# Single-residue changes to a minibinder against ribulose phosphate epimerase

The starting design was a 92-residue minibinder that could not be placed reliably on its target, ribulose phosphate epimerase from the Parcubacteria group. All structures and binding outcomes here were computed, not measured.

Target sequence: MGEIIPAILATDVSNLKLKLADIPQEIEFVHIDVLEIDIWTNIGIGRDFEAHLMVKEPGQIIDKWVKRGAKRIILHSLGSRASKLIGTEIGLGVELDVPIEKIFPLISQIDFIHLMSIAQIGKQGHSLDERIFDRIREVKEKFPQILISVDGGINTTNYQALQNAGANRLIVGSGFQELWKSLKKN

Starting design: GIEAELEYSGGRLSSVVVRKGDDEILEIDLGSAYSSDYPEPIRVEVDLERSEDQPYNLHVRVEVSRDRLDLNIDVSDRDGDRLSLRVHEDYN

Each trial changed one binder residue in the incumbent, the best design up to that point, and was judged against it.

## 1. D to Y at position 29

Without a reliable pose, binder D29 in strand 3 had no assignable contacts. Tyrosine was predicted to boost binding and was kept. Y29 formed a backbone-to-backbone hydrogen bond with target D38, hydrogen-bonded to target Q60, and lay against Q60 and neighboring I61. Its ring probably helped anchor the strand.

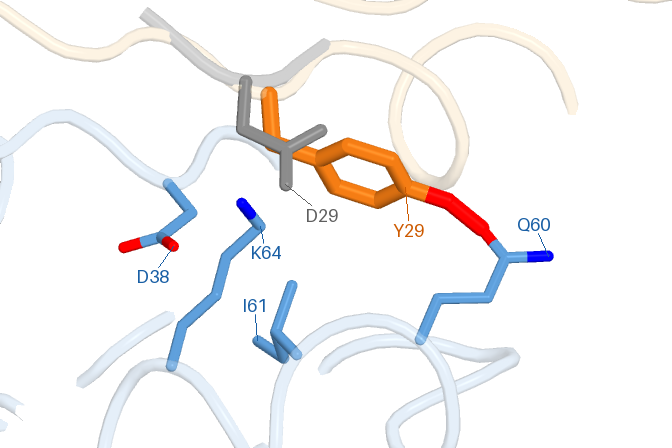
D to Y at position 29, with the old side chain gray, the new one orange, and target D38, Q60, I61 and K64 blue. Only one of the repeated predictions is pictured each time, with dashes for its possible hydrogen bonds; only those that persist from model to model count as bonds in the text.

## 2. V to R at position 64

Binder V64, in strand 5, rested against target I37. Arginine left predicted binding about the same, so the incumbent stayed. R64 only grazed I37, and binder S32 lost contact with target V55, suggesting that neither contact was decisive.

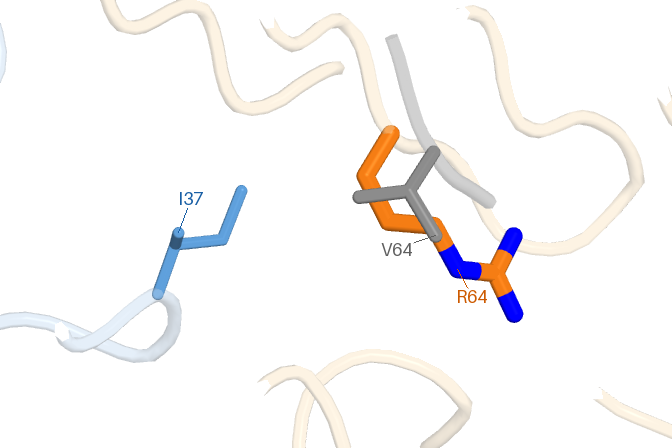
V to R at position 64, beside target I37.

## 3. E to D at position 27

In strand 3, binder E27 paired backbones with target W40, leaned on target K64, and formed salt bridges with K64 and R68. The change was predicted to boost binding greatly and was carried forward. D27 retained the backbone bond and the salt bridges. The contacts alone did not explain the gain, though a shorter side chain may lose less freedom on forming those bridges.

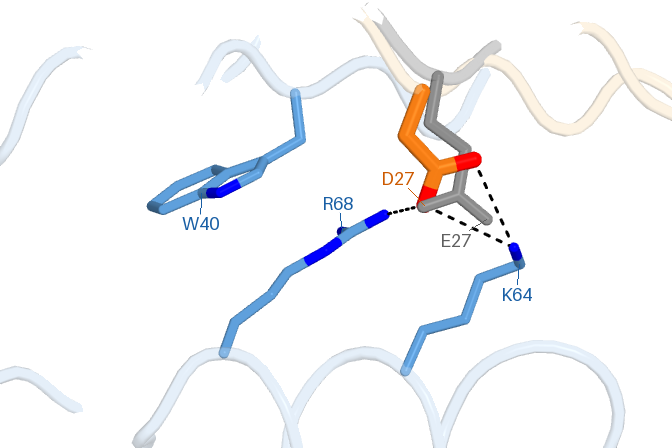
E to D at position 27, with target W40, K64 and R68.

## 4. V to Y at position 46

Binder V46, in strand 4, touched target V13 and I39. Predicted to boost binding, the tyrosine variant became the incumbent. Y46 lay against target V13 and T41. Binder I25 gained a backbone hydrogen bond to T41, and binder D37 and Y38 settled against target K56, while binder L26 and V64 left target I39 and I37, respectively. The larger ring may have reseated the interface.

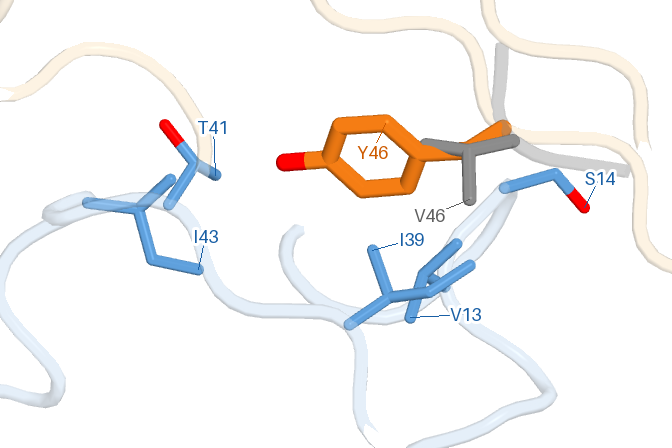
V to Y at position 46, with target V13, I39 and T41.

## 5. I to E at position 28

Binder I28, in strand 3, sat against target I39. Glutamate was predicted to diminish binding sharply and was discarded. The binder no longer had a dependable pose, plausibly because a charge against this hydrophobic surface was costly to bury.

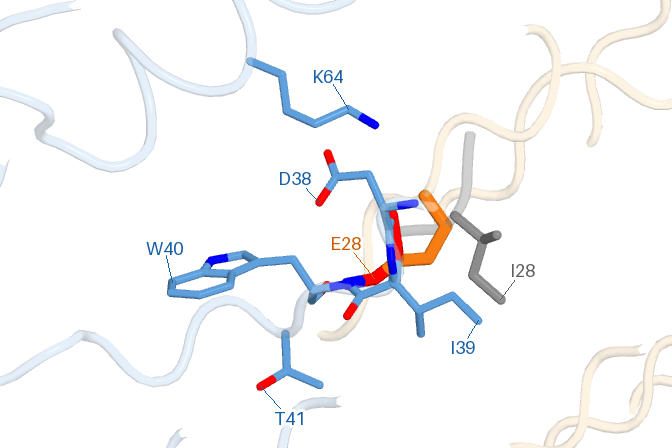
I to E at position 28, with target D38, I39 and W40.

## 6. A to L at position 33

In helix 1, binder A33 only brushed target E36 and I37. The incumbent held, as leucine was predicted to diminish binding greatly. L33 pressed against both residues, but binder I25 lost its bond to target T41 and binder S32 left target V55. The added bulk may have displaced the binder.

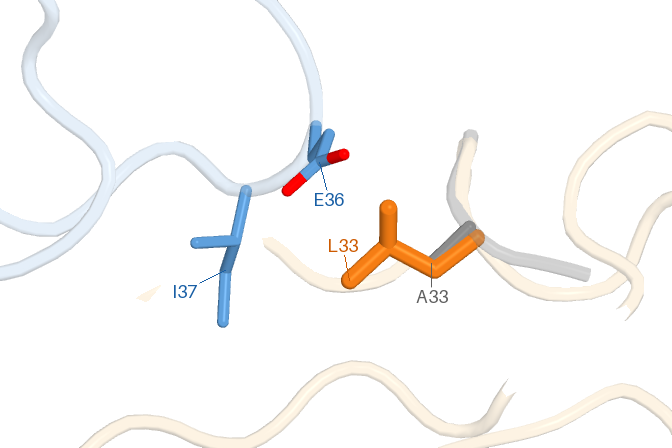
A to L at position 33, beside target E36 and I37.

## 7. Y to D at position 29

Binder Y29 paired backbones with target D38 and covered target Q60 and I61. Restoring aspartate was predicted to diminish binding, so tyrosine stayed. D29 kept the backbone bond and I61 contact and gained a salt bridge to target K64, but lost Q60. The ring's broad surface seemed worth more than another charge pair.

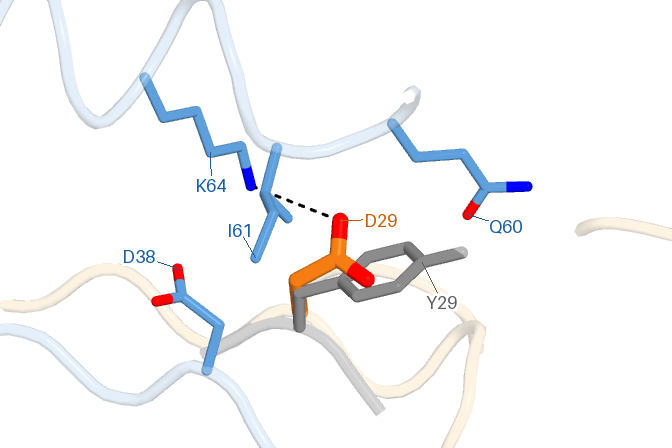
Y to D at position 29, with target D38, Q60, I61 and K64.

## 8. S to E at position 32

Binder S32, in helix 1, nestled against target V55 and K56. This change was predicted to diminish binding severely and was dropped. E32 additionally touched target E36 and E57 and hydrogen-bonded to the K56 and E57 backbones, but brought its negative charge close to that of E57. Other contacts shifted, including loss of the bond from binder I25 to target T41. Repulsion probably outweighed the additions.

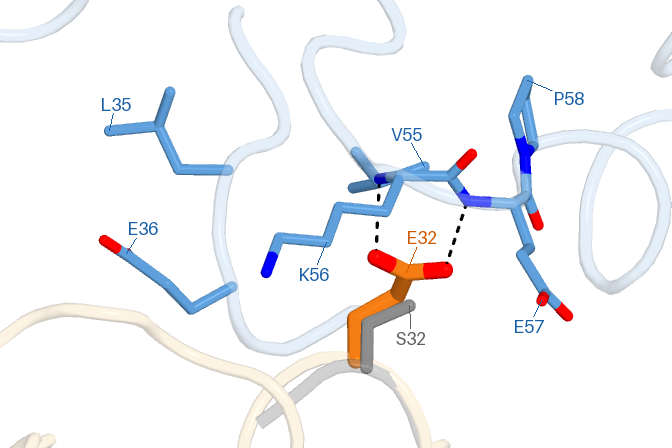
S to E at position 32, with target E36, V55, K56 and E57.

## 9. D to E at position 37

From a loop, binder D37 lay against target K56 and formed a salt bridge with it. Predicted binding hardly moved with glutamate, and aspartate was retained. E37 preserved both interactions, while binder Y46 also reached target T11. Either acid apparently suited the lysine.

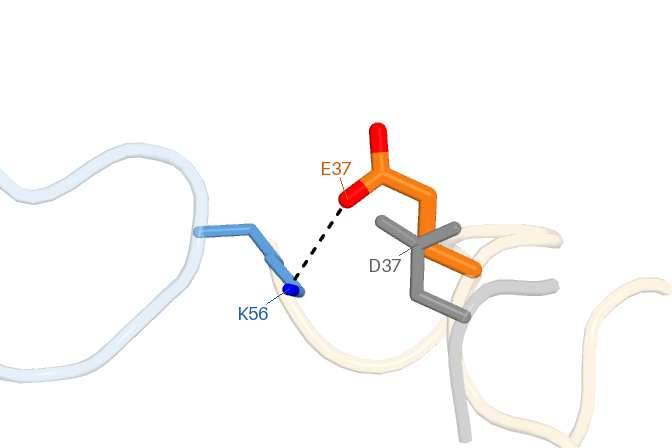
D to E at position 37, beside target K56.

## 10. I to V at position 42

Binder I42, in strand 4, contacted target E36. Valine was predicted to diminish binding and was not kept. V42 still touched E36 and, along with binder V64, reached target I37, but binder I25 lost its bond to target T41. The smaller side chain may have shifted the sheet at that bond's expense.

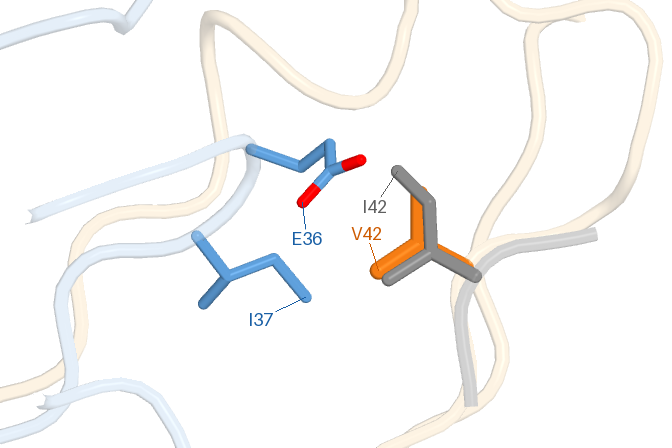
I to V at position 42, with target E36 and I37.

## 11. D to Q at position 47

Binder D47, in strand 4, skimmed target V13 and S14. Glutamine made little difference to predicted binding, leaving the incumbent in place. Q47 remained peripheral, which likely explained the tolerance. Binder D53 gained a salt bridge to target K17 and binder V62 met target I37, without evident benefit.

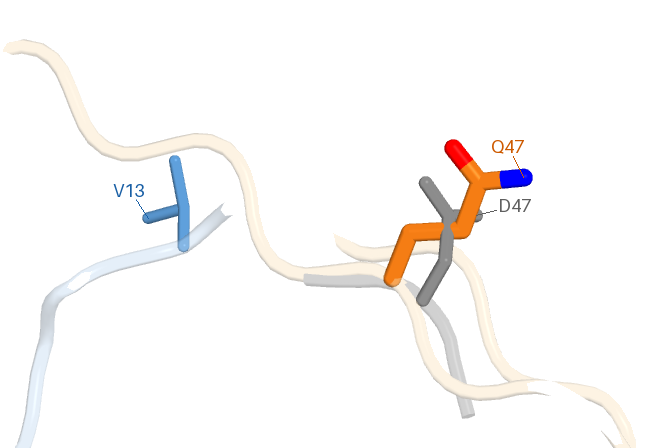
D to Q at position 47, near target V13.

## 12. D to Y at position 37

Binder D37 held target K56 through close contact and a salt bridge. Tyrosine was predicted to diminish binding greatly, and the incumbent stood. Y37 still touched K56, but the bridge vanished and binder Y38 lost its own contact with that lysine. An aromatic ring apparently could not replace the charge.

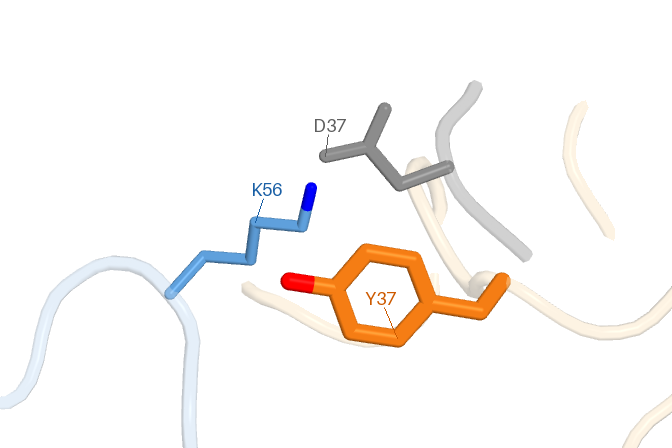
D to Y at position 37, beside target K56.

## 13. S to N at position 51

Binder loop residue S51 made only glancing contact with target K17. Asparagine was predicted to leave binding essentially unchanged and was not adopted. N51 was similarly marginal. Binder D53 formed a salt bridge with K17, perhaps too exposed to contribute much.

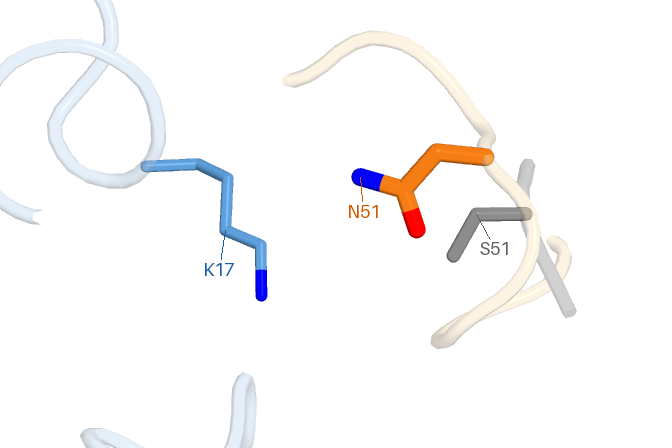
S to N at position 51, near target K17.

## 14. L to M at position 30

In helix 1, binder L30 leaned on target I37. Leucine stayed, because methionine was predicted to diminish binding. M30 found no stable partner, and binder I25 lost its bond to target T41. Binder S32 and S35 stopped resting against target K56, although S35 gained a backbone hydrogen bond to it. Branched leucine probably fitted I37 better than flexible methionine.

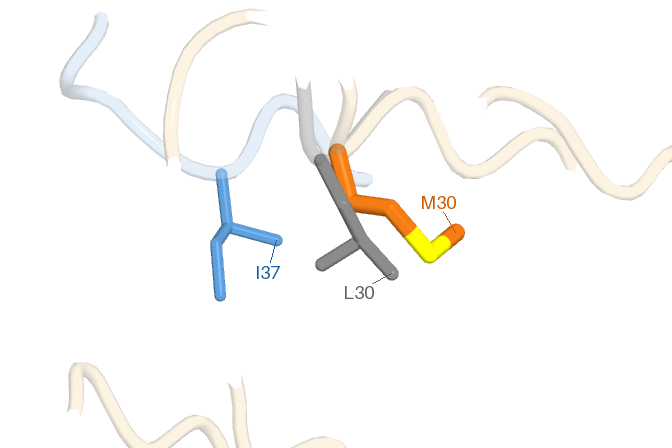
L to M at position 30, with target I37.

## 15. I to H at position 25

Binder I25, in strand 3, hydrogen-bonded through its backbone to target T41. Histidine was predicted to diminish binding steeply and was set aside. H25 merely brushed target W40, T41 and N42, while binder D37 and Y38 no longer packed against target K56. Isoleucine's preference for strands may have helped position the backbone.

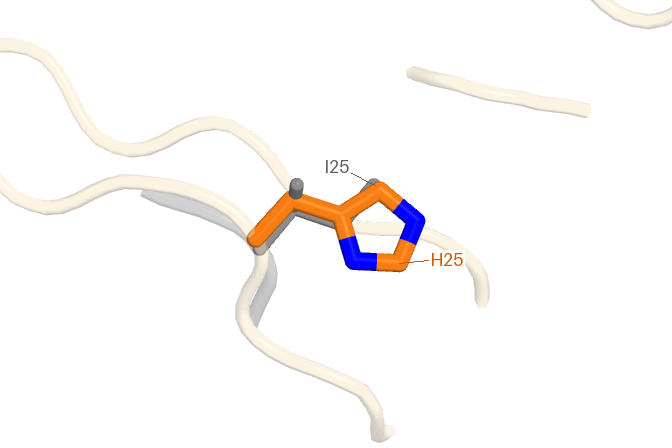
I to H at position 25, with no target residue close enough to be drawn.

## 16. D to W at position 37

Binder D37 sat against target K56 in a charge pair. Tryptophan, predicted to diminish binding drastically, was rejected. W37 had no lasting target contact. Binder S32 and Y38 left K56, and binder I25 lost its bond to target T41. New contacts from binder A33 and V64 to target E36 and I37, respectively, did not compensate. The missing negative charge again seemed important.

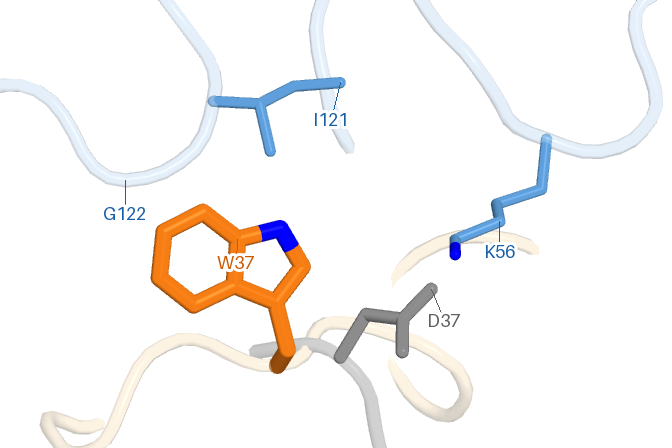
D to W at position 37, with target K56, I121 and G122.

## 17. A to P at position 33

Binder A33 lightly touched target E36 and I37. Introducing proline was predicted to diminish binding heavily, so alanine remained. P33 rested on I37, but binder S32 lost target V55. Proline lacks a backbone amide hydrogen and may have distorted the helix; like leucine, it may also have crowded the site.

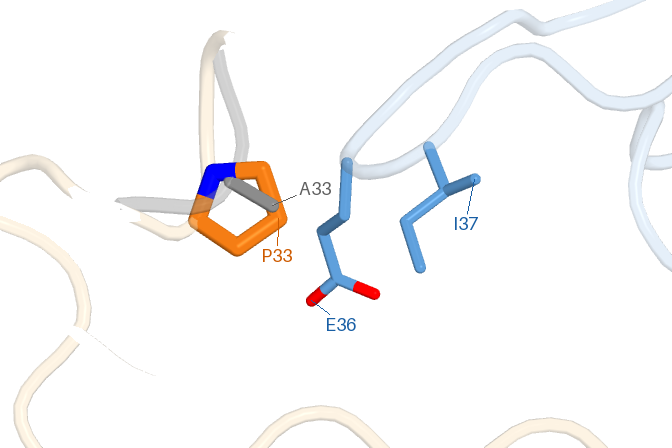
A to P at position 33, beside target E36 and I37.

## 18. D to A at position 47

Binder D47 scarcely reached target V13 and S14. With alanine, predicted binding stayed about level, and the incumbent was retained. A47 remained at the margin, while the binder D53 bridge to target K17 and the binder V62 contact with target I37 reappeared. As with glutamine, the acid here seemed dispensable.

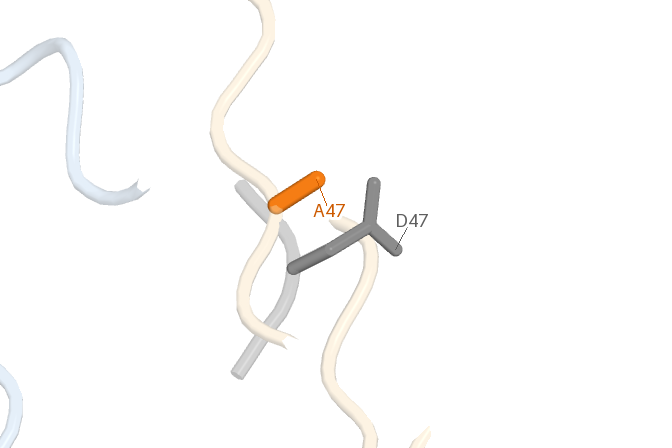
D to A at position 47, with no target residue near enough to be drawn.

## The final design and what the target wants

The best design carried D to Y at position 29, E to D at position 27 and V to Y at position 46. Together these were predicted to boost binding greatly over the start, with a confidently modelled interface.

Final design: GIEAELEYSGGRLSSVVVRKGDDEILDIYLGSAYSSDYPEPIRVEYDLERSEDQPYNLHVRVEVSRDRLDLNIDVSDRDGDRLSLRVHEDYN

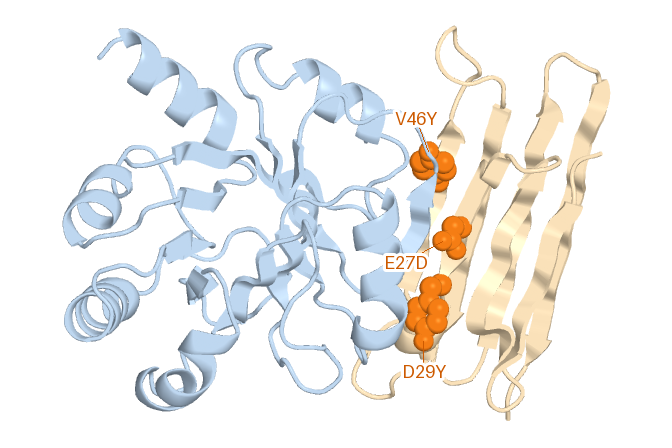
The whole final complex, with the target pale blue, the binder pale orange and the side chains that differ from the start as orange spheres.

The predictions favored a binder strand paired with the target strand running from D38 to T41, held by backbone hydrogen bonds from binder positions 25, 27 and 29. Along it, they preferred strand-forming isoleucine at 25, a short acid at 27 for target K64 and R68, a hydrophobic side chain at 28 for target I39, and tyrosine at 29 over target Q60 and I61.

Around that strand, they favored tyrosine at binder position 46 against target V13 and T41, leucine at 30 against target I37, and isoleucine at 42 against target E36. Small residues suited binder positions 32 and 33, and either acid suited 37, opposite target K56. The changes tried at binder positions 47, 51 and 64 mattered little.

On the binder, the predictions argued against burying a charge at 28, placing an acid at 32 near target E57, adding bulk or proline at 33, and putting aromatic rings at 37. New local contacts often failed to improve predicted binding when established ones were lost elsewhere.